Researcher: Which surface of the target does this antibody Fv cover?

Modeller: It covers a largely loop-built face of a DUF3006 domain-containing protein from Paenibacillus, where small side chains and accessible backbone adjoin an acidic patch. All structures and binding outcomes here are computed estimates, and none has been measured.

Researcher: The target sequence is: MKDMSQGETQCQIKRSGKIIELDHLTATISINGKAIKVPASKIAAEVENGDLVCWAGSMWTIESNTQSEEQ

The starting antibody is: VH: EVQLVESGGGLVKPGGSLRLSCAASGFTFSENYMHWVRQAPGKGLEWVSSIFPDGGPTYYADSVKGRFTISRDNSGNSLFLQMNSLRVEDTAVYYCARTDRGGSSSTFRRGFDNWGQGTLVTVSS VL: QSVLTQTPSASGTPGQRVTISCSGSRSNIGRSRVYWFQQFPGAAPQLLIYRNNNRASGVPARFSGSKSDTSASLAISGLRSEDEAHYYCAAFDSSSNGYVFGGGTKVTVL

Backbone model:
């Protein structure tokens, strides 16, 4: 599936958050201290728990790798 | 104990079709991304396709778009690759591999940590 | 013509250090985690390094990975004859929503 939104290197909507839970069904994203749940199918494949993500029009994509649990 | 076993490879003429299967055991298949990666004889690894744990979204390398279809049957612990309009350059060993999505565990996922033995597809006139 | 560019070959004698390079772009290595795989002749690839620099289970400490900007490196210190294999880098590519691999590096132990 090609990206049908703005490119995933562009977060054109200022929706950024941190993944605090992620499994095969759902993700929990902390945005400004509030948690939202989204379907896991809306999270790009490379994203892991603890990553900073942004909405790229059709999926949450990695904004940057966090260093909090890089071991 | 994790096992991935590919099957369905063989000899086929250009323009033909094959369907590959990958049987999974020893892990919870429905929680994992699945991938097809191929390797032409004497050449390097090339990613072919991936599928999300729930059966969608799907992604394909440009070289196979429109010709190959990845699918899965989570109740039967099976991954498939339907290959149509085959070309000589599709000749390769085809591997299936897994990546879990991760969870609330402190253990980081390792991605591509289990591969099958591969199945050979030969496209020759 | 792999998306990631690897050194095609590297060699050393037992005990030496060998370094393999892997060059990509902002859409892959620059944003995403790097994997390294080891492949012996006739066998499936095996995960060697994940998350840029983490060794997979059972991988000896003499293998190490690193990443800077859009490039990655695999180093083998204390080279041993059993390290003779092909090595591949890989990363997720955000522009294609899929994975890209390097062309592979054949490591020869002299």
């Amino acid at each position: 599936m090609k990206d049908m939104s703005q490119g995933e290197t562009q977060c054109q909507i200022k929706r950024s958050g941190k993944i605090i839970e992620l499994d095969h069904l759902t993700a929990t994203i902390s945005i400004n201290g509030k948690a939202i749940k989204v379907p896991a199918s809306k999270i790009a494949a490379e994203v892991e728990n603890g990553d900073l993500v942004c909405w790229a029009g059709s999926m949450w994509t990695i904004e940057s790798n966090t260093q909090s649990e890089e071991q | 104990e994790v096992q991935l076993v590919e099957s369905g490879g063989g000899l086929v003429k250009p323009g033909g079709s094959l369907r590959l299967s990958c049987a999974a055991s020893g892990f919870t298949f429905s929680e994992n991304y699945m991938h097809w990666v191929r390797q032409a004889p004497g050449k390097g690894l090339e990613w072919v396709s991936s599928i999300f744990p729930d059966g969608g979204p799907t992604y394909y390398a440009d070289s196979v778009k429109g010709r190959f279809t990845i699918s899965r049957d989570n109740s039967g612990n099976s991954l498939f690759l339907q290959m149509n309009s085959l070309r000589v350059e599709d000749t390769a060993v085809y591997y299936c591999a897994r990546t879990d999505r991760g969870g609330s565990s402190s253990t980081f996922r390792r991605g591509f940590d289990n591969w099958g033995q591969g199945t050979l597809v030969t496209v020759s006139s | 013509q792999s998306v990631l560019t690897q050194t095609p070959s590297a060699s050393g004698t037992p005990g030496q250090r060998v370094t393999i390079s892997c060059s990509g772009s902002r859409s892959n290595i620059g944003r995403s985690r790097v994997y390294w795989f080891q492949q012996f002749p006739g066998a499936a690839p095996q995960l060697l390094i994940y998350r840029n620099n983490n060794r997979a289970s059972g991988v000896p400490a003499r293998f190490s990975g690193s990443k800077s900007d859009t490039s990655a490196s695999l180093a083998i210190s204390g080279l041993r004859s059993e390290d003779e294999a092909h090595y591949y880098c890989a990363a997720f590519d955000s522009s294609s929503n899929g994975y890209v691999f390097g062309g592979g590096t054949k490591v020869t132990v002299l």

Calling its heavy and light chains HC and LC, each numbered sequentially, how does it sit?

Modeller: HC Tyr33 and Phe52 rest on target Ala45, while HC Arg101 lies along target Leu22 to His24. HC Arg109, LC Arg33 and LC Arg51 form salt bridges with target Glu48.

Researcher: What does HC Gly103Met do in CDR-H3?

Modeller: Predicted affinity is about level, so the starting design remains the template. The glycine backbone hydrogen-bonds to target Asn49. With methionine the pose shifts and that bond gives way to a glancing contact with target Leu22, so the added bulk finds little use.

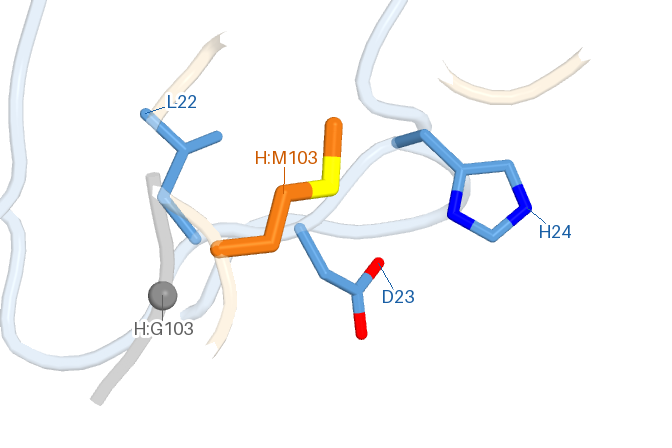
HC Gly103Met is shown with the old residue gray, the new one orange, and target Leu22, Asp23 and His24 blue. Here and below, any dashes link polar atoms that lie close in one sampled model; a bond that most other predictions lack is treated as absent in the text.

Researcher: And HC Gly102Pro, next door?

Modeller: It ranks about the same and is not adopted. Glycine only brushes target Leu22 and Asp23, and proline makes no lasting contact, so little is given up or gained.

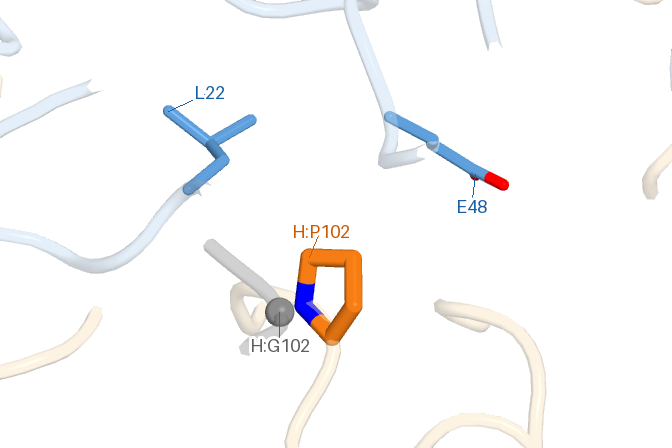
HC Gly102Pro appears with target Leu22 and Glu48.

Researcher: What about HC Phe52Tyr, HC Gly102Ile and LC Arg31Lys together?

Modeller: Predicted affinity rises, and this candidate becomes the template. In CDR-H2, Tyr52 still lies against target Ser41 and Ala45, leaves Met59, and adds hydrogen bonds to the backbone of Ile43 and Ala45, a use for the hydroxyl that phenylalanine lacks. HC Ile102 settles against target Asp23, and LC Lys31 bonds to the target backbone at Thr9, where arginine reached Ile62. Elsewhere, HC Ser104 gains a bond to target Asn49 and HC Arg109 loses its bond to target Val47. No single change can take the credit.

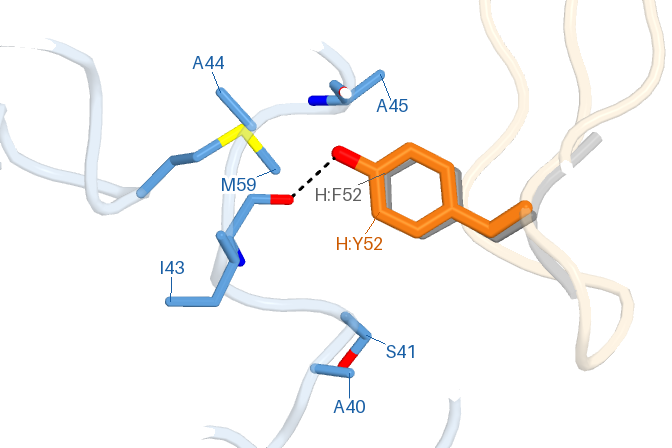
HC Phe52Tyr is shown near target Ser41, Ile43, Ala45 and Met59.

Researcher: How does LC Ser27His fare in CDR-L1?

Modeller: It ties with the template in silico and is left out. Serine has no stable partner, whereas histidine leans on target Glu8, which also gains a salt bridge from LC Arg26. Extra contacts near the target's N-terminus apparently add little.

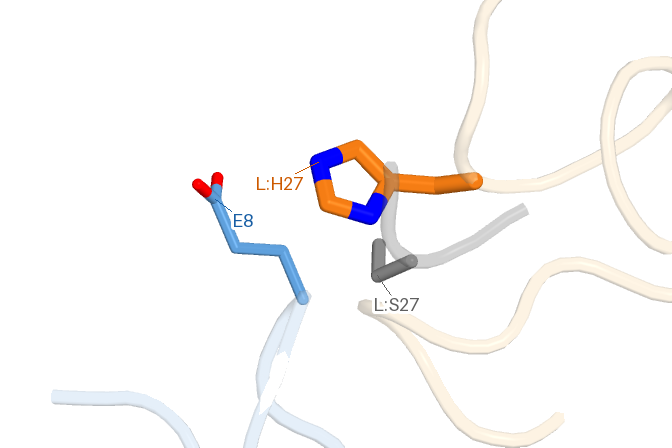
LC Ser27His is drawn beside target Glu8.

Researcher: And LC Arg33Tyr, in the same loop?

Modeller: That is a predicted loss, so arginine stays. Both side chains lie against target Glu48, but tyrosine replaces the salt bridge to target Asp51 with packing and a hydrogen bond. The likely lesson is that this acidic patch prefers a positive charge to a neutral donor.

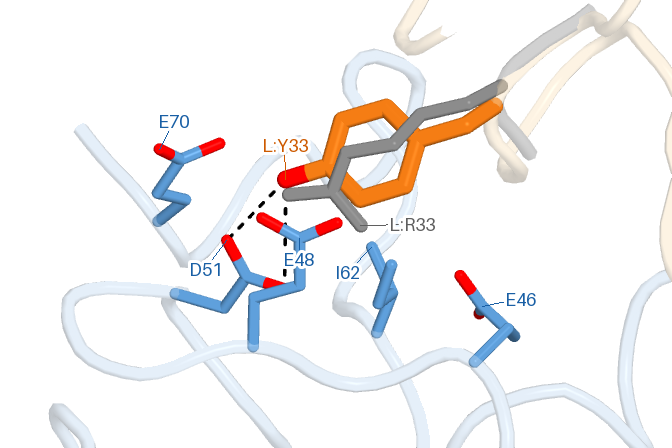
LC Arg33Tyr appears with target Glu46, Glu48 and Asp51.

Researcher: What happens with HC Glu31Asp in CDR-H1?

Modeller: Predicted affinity falls, and the template stands. Glutamate rests against target His24, while aspartate hardly reaches it, and HC Pro53 loses its contact with that histidine too. Since the charge is unchanged, side-chain length probably matters.

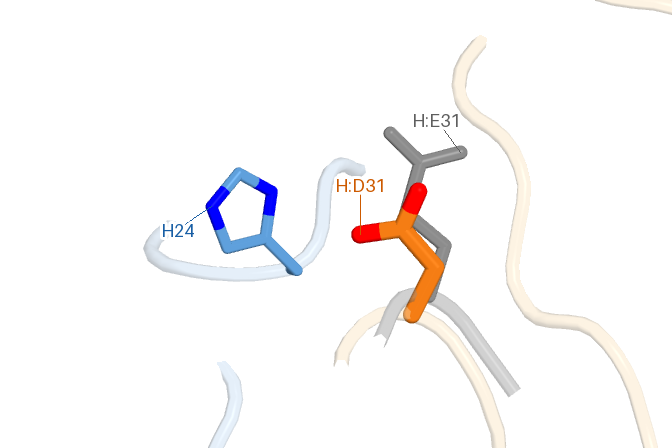
HC Glu31Asp is shown with target His24.

Researcher: What about LC Ser95His in CDR-L3?

Modeller: The ranking hardly moves, so serine is retained. Neither residue holds a contact with the target. The bond from HC Ser104 to target Asn49 disappears, which suggests it is dispensable.

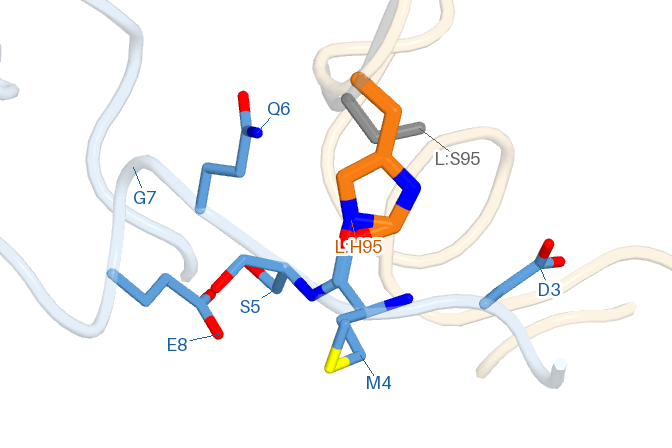
LC Ser95His is drawn with target Asp3 through Glu8.

Researcher: How do HC Tyr33Ser, HC Phe108Ile and LC Lys31Leu do together?

Modeller: They bring a large predicted loss and are discarded. In the template, HC Tyr33 covers target Ala45, HC Phe108 grazes target Glu48, and LC Lys31 bonds to the backbone of target Thr9. The candidate cannot be placed reliably, so its contacts are unknown and the blame cannot be divided.

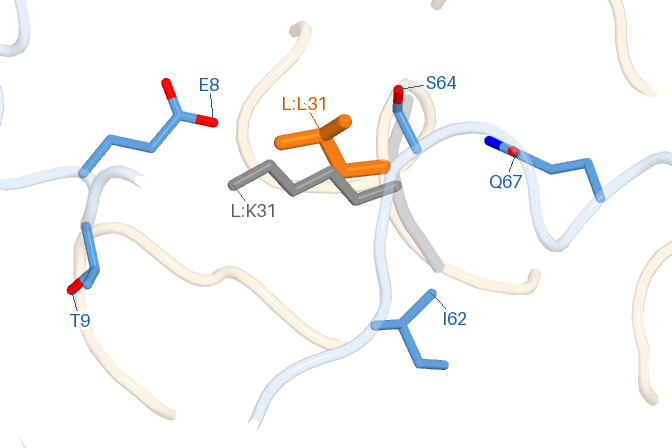
LC Lys31Leu is laid onto the earlier design's pose, near target Thr9, Ile62 and Ser64.

Researcher: And HC Arg109Lys with LC Ile29Phe and LC Arg33Pro?

Modeller: This candidate underperforms in silico and is dropped. In CDR-H3, Lys109 still bonds to the target backbone but lacks arginine's salt bridge to target Glu48. LC Pro33 touches target Glu46 and cannot pair with Asp51, although LC Arg51 picks up that partner. LC position 29 has no steady contact either way. Lost charge pairing is a plausible cause, but the changes are not separated.

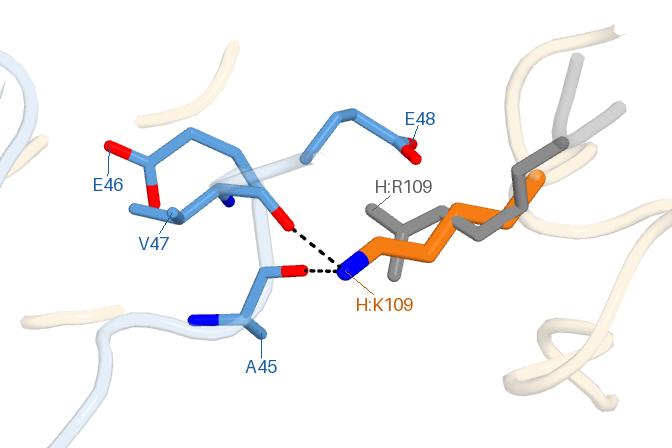
HC Arg109Lys appears with target Ala45 through Glu48.

Researcher: What comes of HC Ser30Asn, LC Lys31Gln and LC Arg33Tyr?

Modeller: They are expected to reduce affinity, so none is kept. HC Ser30 only skims target His24, while the LC changes remove positive side chains that bond to target Thr9 and Asp51. No dependable pose emerges, but the result agrees with LC Arg33Tyr alone.

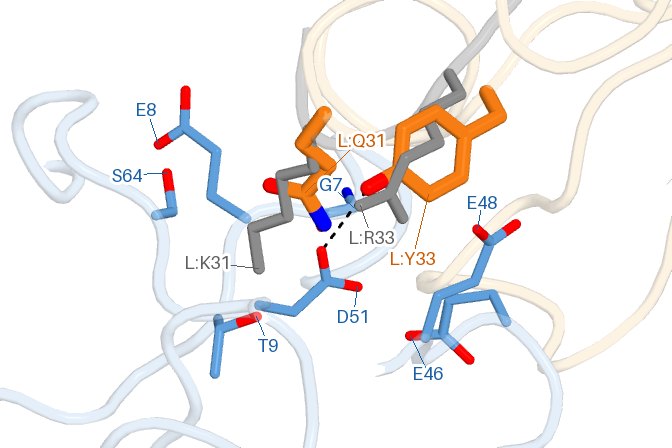
LC Arg33Tyr and Lys31Gln are shown with target Thr9, Glu46, Glu48 and Asp51.

Researcher: What does HC Tyr33Val do by itself?

Modeller: Predicted affinity falls sharply, and the template is unchanged. The CDR-H1 tyrosine sits on target Ala45, and with valine the antibody's placement becomes uncertain. A short, branched side chain probably cannot replace a broad ring against so small a residue.

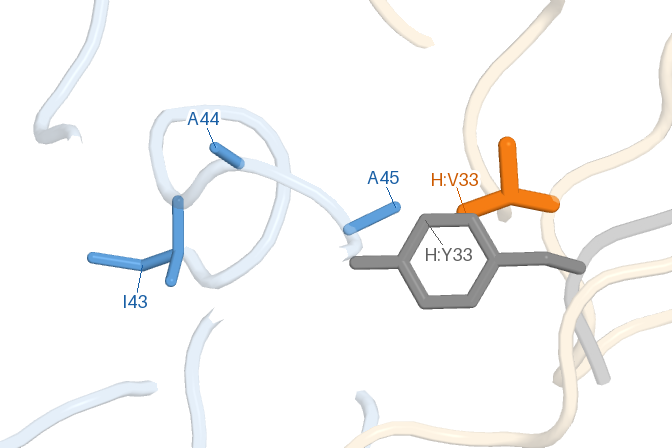
HC Tyr33Val is drawn with target Ile43, Ala44 and Ala45.

Researcher: And LC Ser94Thr, Asn97Asp and Tyr99Pro in CDR-L3?

Modeller: The candidate ranks far worse and is set aside. The original contacts are faint: LC Ser94 with target Glu8, Thr9 and Thr61, LC Asn97 with target Met59, and LC Tyr99 with target Ala45 and Glu46. They do not explain the drop, and there is no trustworthy new pose. Proline might distort the loop, or aspartate might be repelled by the acidic surface.

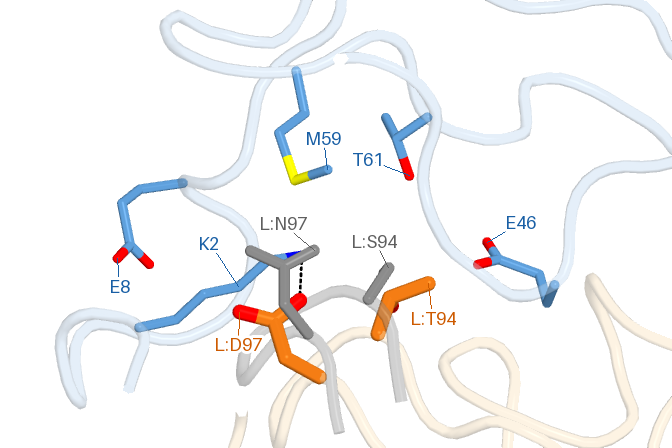
LC Ser94Thr and Asn97Asp appear with target Glu8, Glu46, Met59 and Thr61.

Researcher: How does HC Tyr33Phe fare?

Modeller: It is a predicted gain and enters the template. The ring stays on target Ala45, while HC Arg101 gains hydrogen bonds to the backbone of target Ala40, Ile43 and Ala44. Taken with the valine result, this suggests that the ring is what counts, and that removing the hydroxyl may let neighbouring residues settle better.

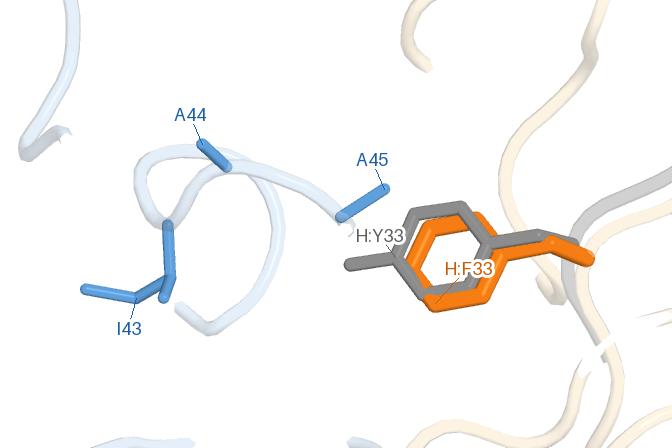
HC Tyr33Phe is drawn with target Ile43, Ala44 and Ala45.

Researcher: What about HC Pro57Phe in CDR-H2?

Modeller: It ranks worse, so proline stays. Proline rests on target Ser41, whereas phenylalanine lies on target Met59 in a shifted pose. HC Tyr59 gains contact with target Ala45, but HC Arg109, LC Ser32 and LC Arg33 each lose an interaction with target Glu46. The larger ring seems to move the antibody at the expense of the acidic patch.

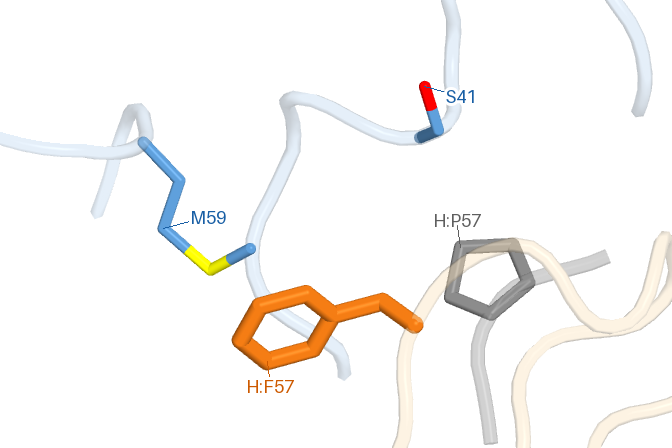
HC Pro57Phe is shown with target Ser41 and Met59.

Researcher: And HC Phe33Val with LC Arg33Tyr and LC Ser95Ile?

Modeller: The predicted loss is large, and the template holds. The candidate, which has no reliable pose, gives up the ring on target Ala45 and the arginine that now pairs with target Glu46, Glu48 and Asp51. LC Ser95 has no stable contact to lose. Valine at HC 33 and tyrosine at LC 33 each underperform alone, so both may contribute.

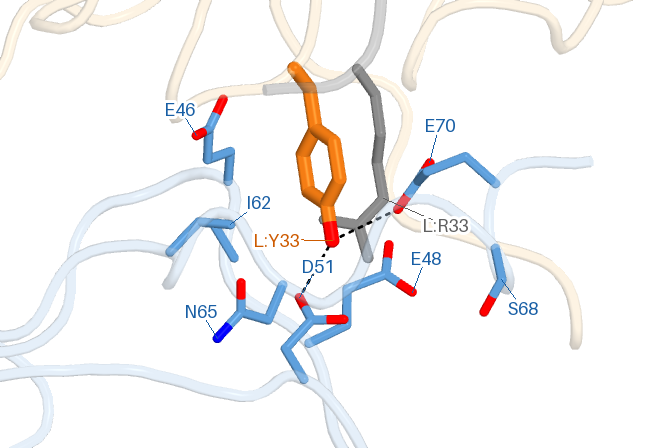
LC Arg33Tyr appears near target Glu46, Glu48, Asp51 and Ile62.

Researcher: What does HC Asp100Pro do in CDR-H3?

Modeller: It is expected to enhance affinity and joins the template. Neither residue steadily touches the target, and as the pose shifts HC Arg101 loses its bond to target Ala44, so the contacts do not explain the gain. Proline may favor a useful loop shape, or removing a negative charge may help near an acidic target.

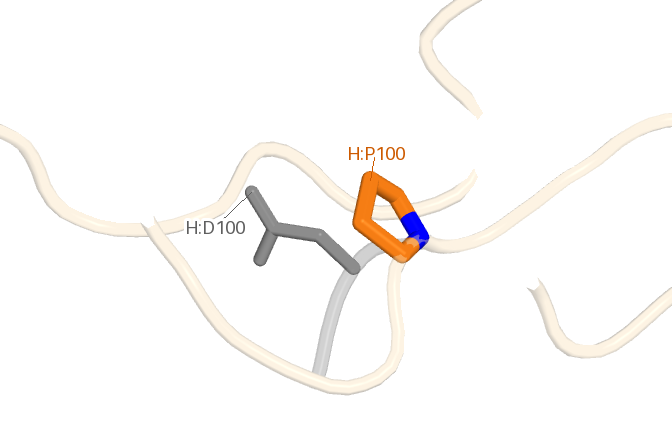
HC Asp100Pro is shown with no target residue close enough to draw.

Researcher: And HC Ile102Gly, restoring the starting residue?

Modeller: Predicted affinity is essentially unchanged, so isoleucine remains. It lies against target Leu22 and Asp23, while glycine merely brushes Leu22. The pose shifts, loosening contacts with target Met59 and Glu46, but HC Arg101 gains contacts with target Asp23, Ile43 and Ala44, which may compensate. Isoleucine thus looks unnecessary in this setting.

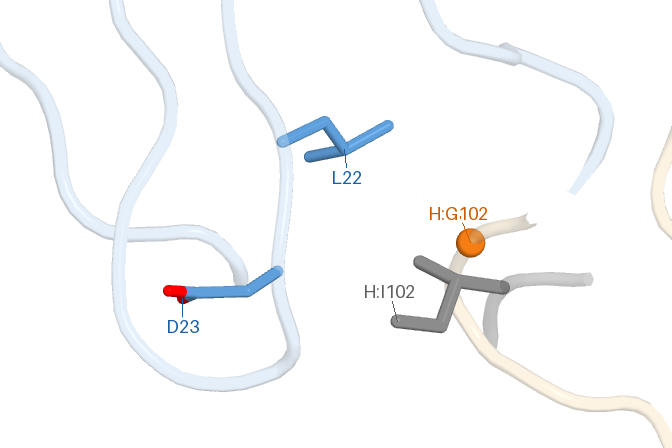
HC Ile102Gly is drawn with target Leu22 and Asp23.

Researcher: Which design comes out best overall?

Modeller: The one carrying HC Tyr33Phe, Phe52Tyr, Asp100Pro and Gly102Ile, plus LC Arg31Lys. It ranks far better than the start, with a confidently predicted interface.

Its sequence is: VH: EVQLVESGGGLVKPGGSLRLSCAASGFTFSENFMHWVRQAPGKGLEWVSSIYPDGGPTYYADSVKGRFTISRDNSGNSLFLQMNSLRVEDTAVYYCARTPRIGSSSTFRRGFDNWGQGTLVTVSS VL: QSVLTQTPSASGTPGQRVTISCSGSRSNIGKSRVYWFQQFPGAAPQLLIYRNNNRASGVPARFSGSKSDTSASLAISGLRSEDEAHYYCAAFDSSSNGYVFGGGTKVTVL

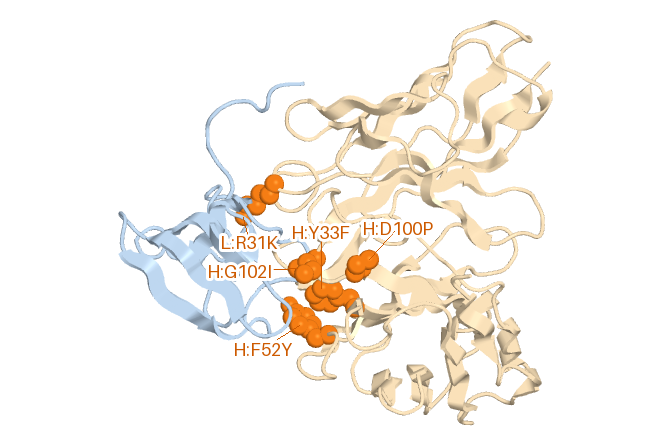
The final complex shows the target in pale blue, the binder in pale orange, and side chains that differ from the start as orange spheres.

Researcher: What does this target want from a binder?

Modeller: The predictions favor an aromatic ring at HC 33 over target Ala45, with phenylalanine the best tried. They also favor positive charge facing target Glu46, Glu48 and Asp51, most clearly at LC Arg33, supported by HC Arg109 and LC Arg51. HC Tyr52 and Arg101 supply hydrogen bonds to the target backbone, though their separate contributions are untested. Glutamate's reach suits HC 31 beside target His24, and proline is preferred at HC 57 and 100, while HC 102 tolerates varied side chains.

They disfavor a small residue at HC 33, a neutral one at LC 33, a bulky ring at HC 57, and the combined CDR-L3 changes that introduce aspartate and proline. Added contacts at the margin, as with target Glu8, bring no evident predicted gain, so the priority is to preserve the ring on target Ala45 and the charge pairing beside it.